# Substitutions in an antibody Fv against a THAP-type domain protein

The target was a THAP-type domain-containing protein from the TACK group of archaea. The site comprised a loop rich in polar and acidic residues, together with neighbouring helices.

Target sequence: MGKVEKGITCSVLGCQESADRSMSLAKAKMSQDLDFDNSKKRVYLCRNHYKDWKKSSKEDRENERMRWN

Starting Fv: VH: EVQLVESGGGLVKPGGSLKLSCAASGFTFSFHRMSWVRQTPEKRLEWVAMITGRLAKTYYPDSVKGRFTISRDNAKNTLYLQMSSLRSEDTAMYYCARDNQLIGMQYWGQGTLVTVSA VL: DIQMTQSPASQSASLGESVTITCLASQTINDDLAWYQQKPGKSPQLLIYAASNLFDGVPSRFSGSGSGTKFSFKISSLQAEDFVSYYCQQYFSIPYTFGGGTKLEIK

Here is the predicted structure of the unmutated complex.
């Protein structure tokens, strides 16, 4: 698991935790639980919000995979 | 088939309260953000509340913040809008909508009418 | 807050013609713009999302374009059922806001 550079905070609105993961804004927005600053193209997630993203984006990620197969 | 059915509208006096409901079916309700949008008599559309899926975080415009509360009961597949301190300018058709931050408001209910008049 | 300025407020046209409706955002919304159709007595229905993508089941005579602050919505080969109202909406930032609407009328 790659770690983002020191000093980068989680992109979820209202979160101040250190970020552990990054992804594109489009991929992050597959979660209907999490909200971001849409002026940025990359989203950085702390460990807990990455876990939330995995749960809440599962349906959209599976639907996208089925469309591309 | 996605279905959203609002209820609870009616006539209420200024300063009163009213609770709207939206019954959802045809999709996994807890995975989706939901919004309330109202349409005024002048046909202007206004977003008035949004709630996220499983984390149920809530958002409001300043015009209703502190007076309206959006909530959801995922076990009952039901969205709510509790309205208090109602004003004549809150008179509108109130729609619930299934929301998505990549797509917008994909599916809408039929609406429930709220009239605030002395 | 992001203001959406939709024009024209009303437009007359004949069957088979094409029309274009414009929305201007007061600041960039990237491509986070939706277009809705509303028939009399009915709720709005999504036609176009992300400025240019047709929602499922929407006929191909509807199209959208633009990014940033200026967006266009076009109906080619107008049919009788198209003479209704249309709204744009930004979902870039809260509060979400709608354009003032365009009523399309048959000549």
């Amino acid at each position: 698991m790659g770690k983002v550079e020191k000093g980068i905070t989680c992109s979820v609105l209202g979160c101040q935790e250190s970020a552990d993961r990054s992804m594109s804004l489009a991929k992050a927005k597959m979660s209907q639980d999490l909200d971001f600053d849409n002026s940025k193209k990359r989203v950085y997630l702390c460990r807990n919000h990455y876990k939330d993203w995995k749960k809440s984006s599962k349906e959209d990620r599976e639907n996208e995979r089925m469309r591309w197969n | 088939e996605v279905q959203l059915v609002e209820s609870g509208g009616g006539l209420v006096k200024p300063g009163g309260s009213l609770k709207l409901s939206c019954a959802a079916s045809g999709f996994t309700f807890s995975f989706h953000r939901m919004s309330w949008v109202r349409q005024t008599p002048e046909k202007r559309l206004e977003w008035v509340a949004m709630i996220t899926g499983r984390l149920a975080k809530t958002y409001y415009p300043d015009s209703v913040k502190g007076r309206f509360t959006i909530s959801r009961d995922n076990a009952k597949n039901t969205l709510y809008l509790q309205m208090s301190s109602l004003r004549s300018e809150d008179t509108a058709m109130y729609y619930c909508a299934r929301d998505n931050q990549l797509i917008g408001m994909q599916y809408w209910g039929q609406g429930t009418l709220v009239t605030v008049s002395a | 807050d992001i203001q959406m300025t939709q024009s024209p407020a009303s437009q007359s046209a004949s069957l088979g013609e094409s029309v274009t409706i414009t929305c201007l955002a007061s600041q960039t919304i990237n491509d986070d713009l939706a277009w809705y159709q509303q028939k009399p007595g009915k709720s709005p229905q999504l036609l176009i999302y992300a400025a240019s993508n047709l929602f499922d089941g929407v006929p191909s005579r509807f199209s959208g374009s633009g990014s940033g602050t200026k967006f266009s919505f076009k109906i080619s080969s107008l049919q009788a059922e198209d003479f209704v109202s249309y709204y744009c909406q930004q979902y870039f930032s809260i509060p979400y806001t709608f354009g003032g609407g365009t009523k399309l009328e048959i000549k």

All structures and binding outcomes here were predicted from modelled complexes, not measured. Numbering is sequential along each chain. Antibody residues are marked heavy or light, and all others belong to the target. Each variant was compared with the template, the best design up to that point.

## Heavy N100W and light D32N

Heavy Asn100 packed against Gln32, and light Asp32 formed a salt bridge with Lys29. Together, these substitutions appeared to impair predicted binding severely. The complex could not be modelled reliably, so tryptophan's bulk and the lost charge both remained suspects.

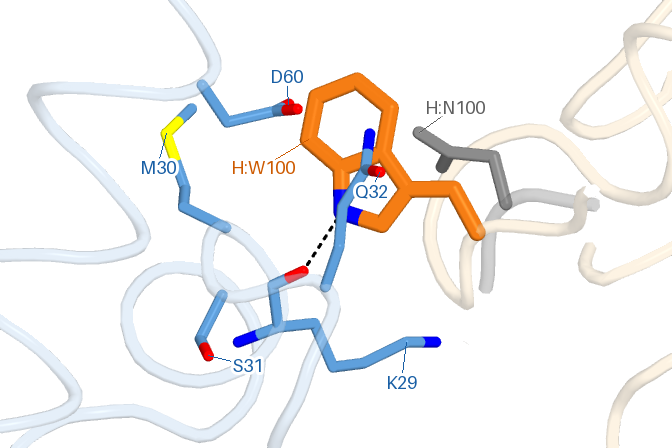
Heavy N100W near Gln32 and Asp60, with the old side chain gray, the new one orange and target residues blue. Each close-up shows one of several predicted models, with close polar atoms joined by dashes; some don't hold up in repeat predictions, and the text doesn't count them.

## Light D32E

This substitution lengthened the acidic partner of Lys29 by one methylene. The modelled interface was likely worse than the template's. The salt bridge survived, so the contacts did not explain the decline.

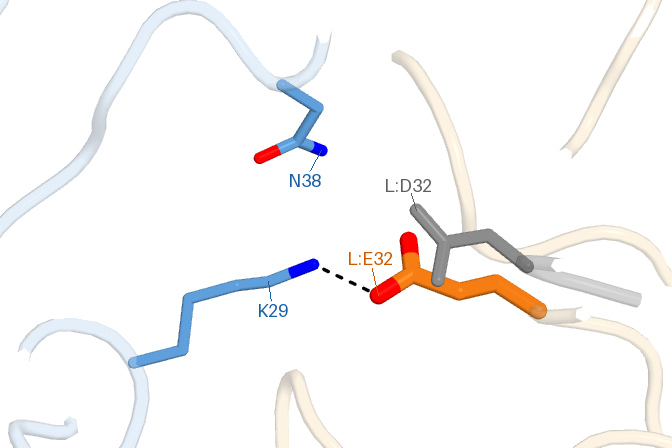
Light D32E near Lys29 and Asn38.

## Heavy Y59H and L102A

Heavy Tyr59 hydrogen-bonded to and packed against Asp35, while heavy Leu102 lay against Lys29 and Met30. The predicted effect on binding was favorable, and this variant became the template.

Heavy His59 kept the hydrogen bond, heavy Ala102 still touched Lys29, and heavy Arg54 no longer sat close to the like charge of Lys55. Smaller side chains may have eased the fit, but neither could be credited alone.

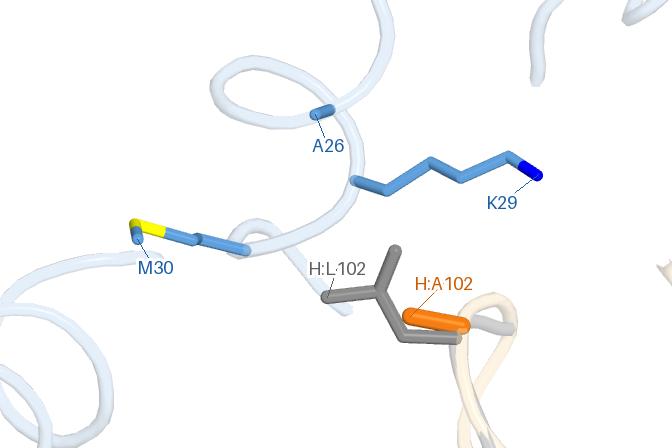
Heavy L102A near Lys29 and Met30.

## Heavy F31P with light N30L and D32E

Heavy Phe31 grazed Gln32 and Glu59, light Asn30 hydrogen-bonded to the Asn38 backbone, and light Asp32 paired with Lys29. The combination appeared to weaken predicted binding.

The salt bridge held, but leucine could not replace asparagine's hydrogen bond, and heavy His32 lost its bond to Glu59. Light D32E, already unfavorable alone, may also have contributed.

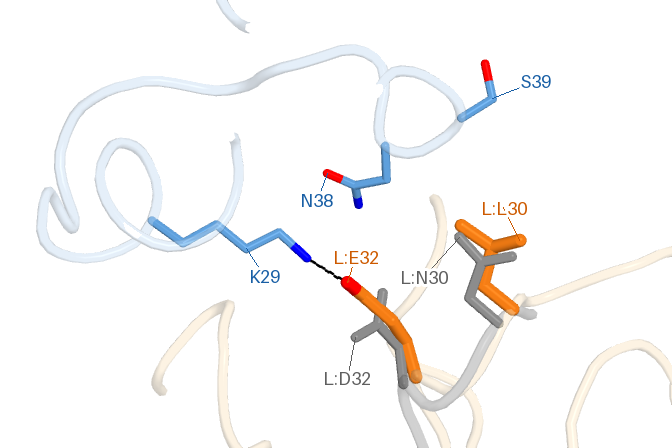
Light D32E and N30L near Lys29, Asn38 and Ser39.

## Heavy R33H, D99M and N100D

Heavy Arg33 hydrogen-bonded to Gln32 and the Leu34 backbone and formed a salt bridge with Asp35. Heavy Asn100 packed on Gln32, which heavy Asp99 only brushed. The predicted interface was far worse than the template's, with no dependable binding arrangement. Histidine lacks arginine's reach and reliable charge, a plausible cause among several.

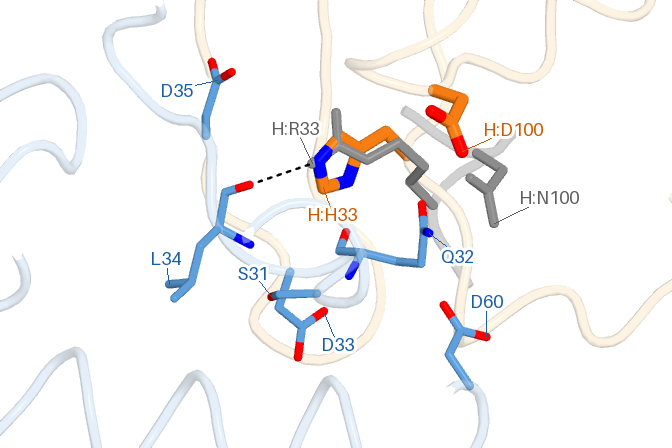
Heavy R33H and N100D near Gln32, Leu34, Asp35 and Asp60.

## Heavy T52E

Heavy Thr52 rested against Asp33. The predicted effect of glutamate here was strongly unfavorable.

It kept that packing but brought negative charge close to Asp35, and heavy Arg33 lost its hydrogen bond to Gln32. A longer, acidic side chain probably fitted poorly beside two aspartates, despite a new salt bridge from heavy Lys57 to Asp35.

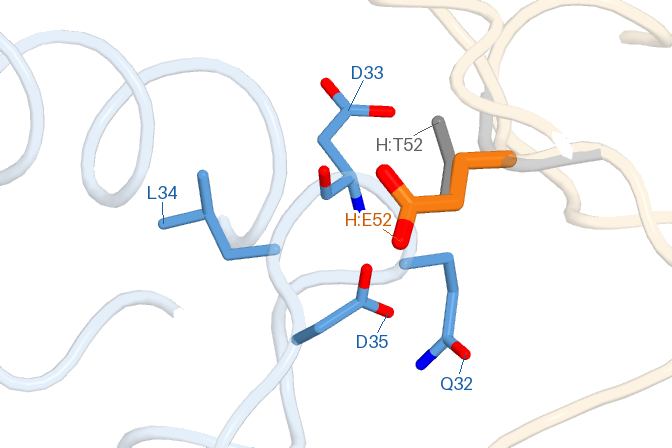
Heavy T52E near Asp33 and Asp35.

## Heavy R54P

Heavy Arg54 packed against Asp33 and hydrogen-bonded to it through the backbone. Proline appeared to impair binding in the model.

The packing remained, but proline has no amide hydrogen, and the bond disappeared. New bonds to Asp33 from heavy Thr52 and Leu55 apparently did not make up for losing that donor and the positive charge.

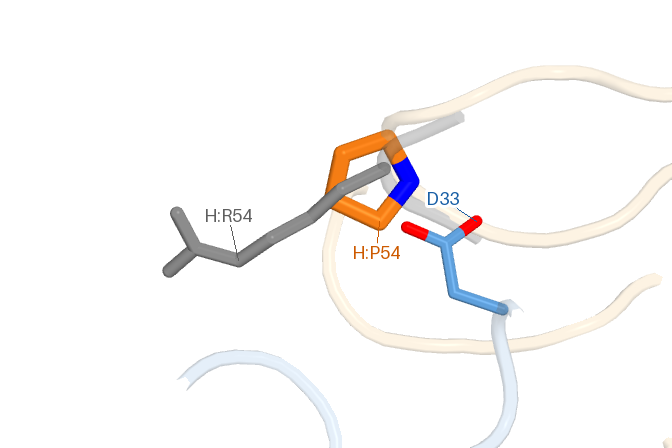
Heavy R54P beside Asp33.

## Heavy R33S and Q101L

Heavy Arg33 engaged Gln32, Leu34 and Asp35. Heavy Gln101 packed on Lys29 and hydrogen-bonded to Gln32 and the backbone of Ser31 and Leu34. The modelled interface was much poorer than the template's, and the Fv could not be placed with confidence. Serine is short and leucine's side chain cannot hydrogen-bond, so the pair probably dismantled the polar network holding the loop.

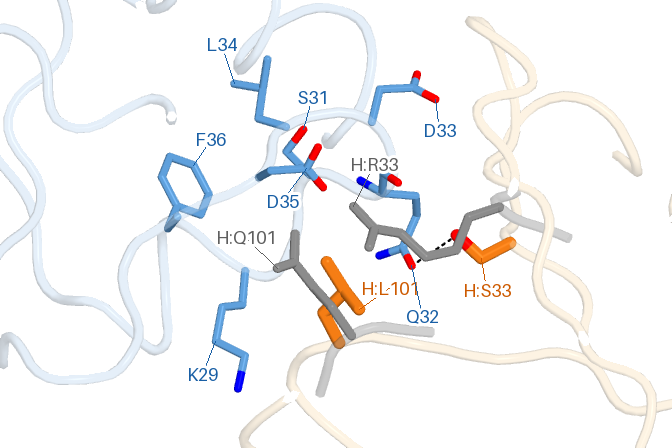
Heavy Q101L and R33S near Lys29, Ser31, Gln32, Leu34 and Asp35.

## Heavy N100H

Heavy Asn100 packed against Gln32 without hydrogen-bonding to it. The computed effect on binding was favorable, and histidine was carried forward.

It kept the packing and added hydrogen bonds to Gln32 and Asp60. The compact imidazole ring probably helped by linking the target's loop to a helix, even though heavy Arg54 again approached Lys55.

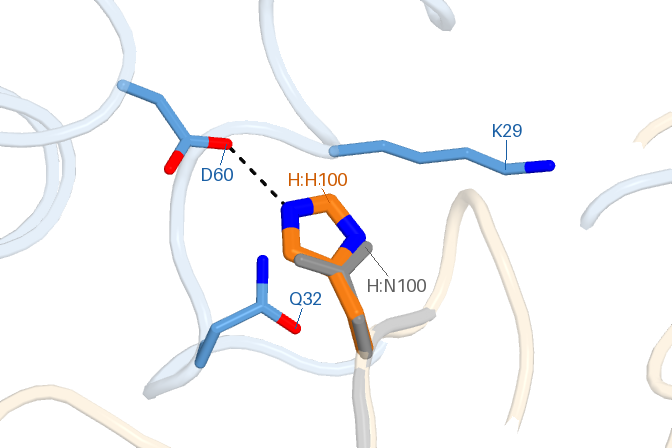
Heavy N100H near Gln32 and Asp60.

## Heavy G53H and Q101N with light F92A

Heavy Gly53 made a backbone-to-backbone hydrogen bond with Gln32, and heavy Gln101 held the Ser31–Leu34 stretch. Light Phe92 packed on Asn38 and Ser39, its backbone bonding to Asn38. These substitutions appeared to damage predicted binding badly, leaving no trustworthy model. Crowding at the glycine, a shortened amide side chain or the missing ring could each have been responsible.

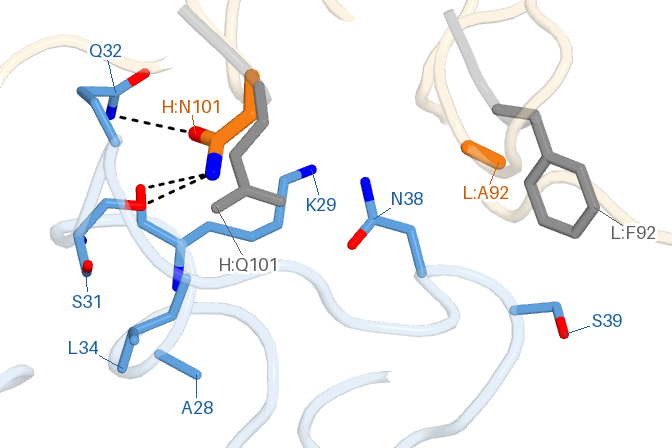
Heavy Q101N and light F92A near Ser31, Leu34, Asn38 and Ser39.

## Heavy T52Y, H59R and D99Q

Heavy Thr52 packed on Asp33, heavy His59 bonded to Asp35, and heavy Asp99 skimmed Gln32. The predicted interface fell far below the template's.

Asp35 gained a hydrogen bond from heavy Tyr52 and salt bridges from heavy Arg59 and Lys57. However, heavy Gly53 and Arg54 lost their backbone bonds to Gln32 and Asp33, suggesting that the larger side chains displaced CDR-H2.

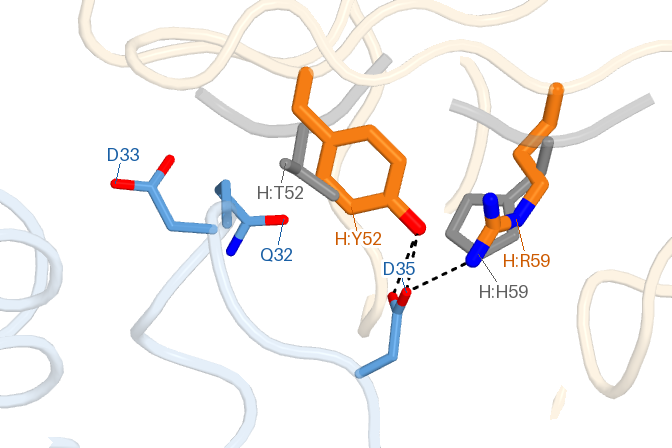
Heavy T52Y and H59R near Asp33 and Asp35.

## Heavy R54L, H59Y and H100N

Heavy Arg54 contacted Asp33 and Lys55, heavy His59 bonded to Asp35, and heavy His100 linked Gln32 with Asp60. The predicted effect on binding was heavily unfavorable.

Heavy Leu54 kept the backbone bond to Asp33 and packed on Lys55 and Ser56, while heavy Tyr59 still bonded to Asp35. Heavy Asn100 lost both of histidine's hydrogen bonds, and heavy Arg33 released the Leu34 backbone. Those losses probably outweighed any relief from removing the charge beside Lys55.

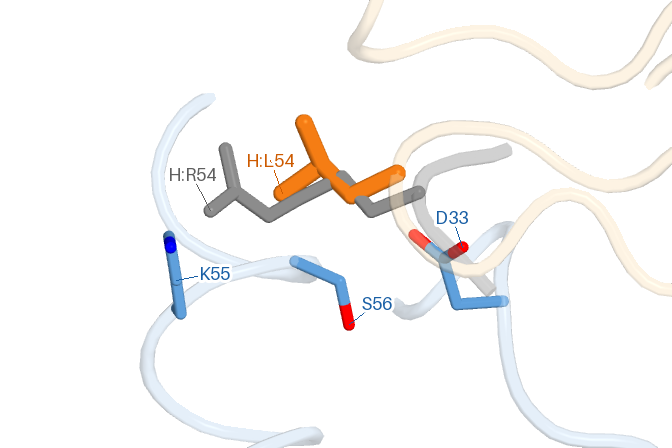
Heavy R54L near Asp33, Lys55 and Ser56.

## Heavy R33H and T52L with light F92Y

Heavy Arg33 spanned Gln32 to Asp35, heavy Thr52 touched Asp33, and light Phe92 covered Asn38 and Ser39. The set appeared to impair predicted binding greatly. As in the earlier variants lacking heavy Arg33, no convincing complex emerged, although the arginine was never replaced alone.

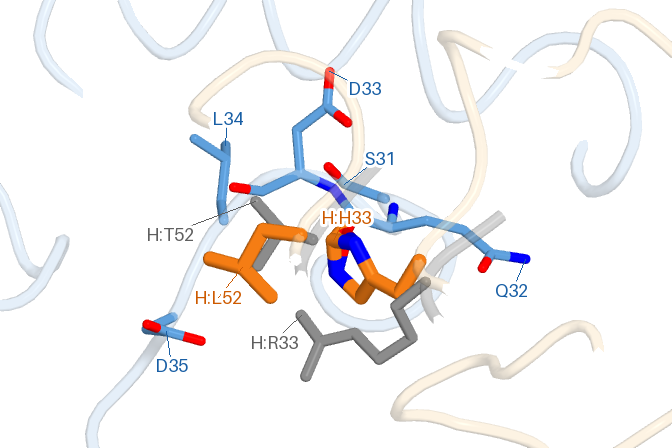
Heavy R33H and T52L near Gln32, Asp33, Leu34 and Asp35.

## Heavy T52N and light N30S

Heavy Thr52 packed on Asp33, while light Asn30 only grazed Asn38 in this template. The modelled interface was likely about equal to the template's, which was retained.

Heavy Asn52 added hydrogen bonds to Asp35 and the Asp33 backbone. Light Ser30 made no lasting contact, and heavy Arg33 lost its bond to Gln32, so gains and losses may have cancelled.

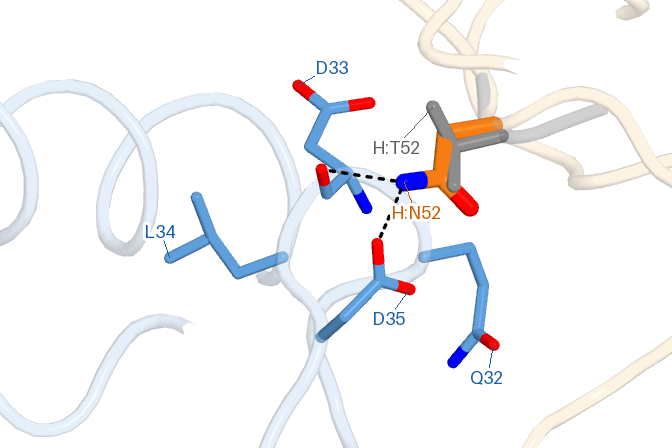
Heavy T52N near Asp33 and Asp35.

## Heavy S30I, T52N and D99V

Heavy Ser30 had no consistent target contact, heavy Thr52 lay against Asp33, and heavy Asp99 brushed Gln32. The predicted effect on binding was favorable, and all three substitutions were kept.

Heavy Asn52 again bonded to Asp33 and Asp35, while heavy Ile30 and Val99 added no contacts. Salt bridges formed from heavy Arg54 to Asp52 and from heavy Lys57 to Asp35. Removing a negative charge near this acidic surface may have helped, but no substitution was isolated.

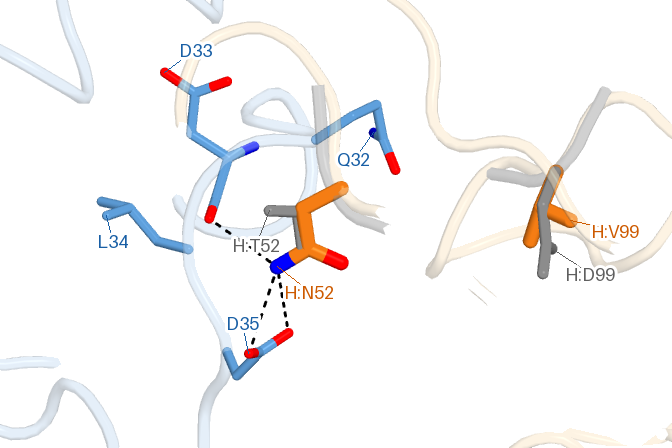
Heavy T52N and D99V near Gln32, Asp33 and Asp35.

## What the predictions favored

That variant was the best overall, with a confidently modelled interface and predicted binding far better than at the start. It carried heavy S30I, T52N, Y59H, D99V, N100H and L102A, with the light chain unchanged.

Final Fv: VH: EVQLVESGGGLVKPGGSLKLSCAASGFTFIFHRMSWVRQTPEKRLEWVAMINGRLAKTHYPDSVKGRFTISRDNAKNTLYLQMSSLRSEDTAMYYCARVHQAIGMQYWGQGTLVTVSA VL: DIQMTQSPASQSASLGESVTITCLASQTINDDLAWYQQKPGKSPQLLIYAASNLFDGVPSRFSGSGSGTKFSFKISSLQAEDFVSYYCQQYFSIPYTFGGGTKLEIK

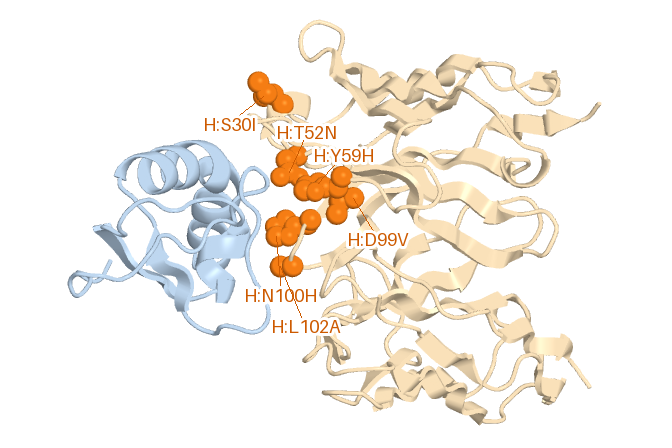
The final complex, with the target pale blue, the binder pale orange and side chains differing from the start as orange spheres.

The predictions favored hydrogen-bond donors and positive charge around the target's Ser31–Asp35 stretch. Heavy Arg33 and Gln101 supplied long polar side chains, heavy Gly53 and Arg54 backbone bonds, and heavy Lys57 another salt bridge. Heavy His100 linked Gln32 to Asp60, the only gain traced to a single substitution. Compact residues suited heavy 52 (threonine or asparagine), 59 (histidine) and 102 (alanine). On the light chain, Lys29 preferred aspartate to glutamate at position 32, and Phe92 covered Asn38 and Ser39.

The models argued against glutamate at heavy 52 and proline at heavy 54. Less certainly, because other substitutions came with them, they disfavored bulky residues at heavy 52, 53 or 100 and the loss of heavy Arg33 or Gln101.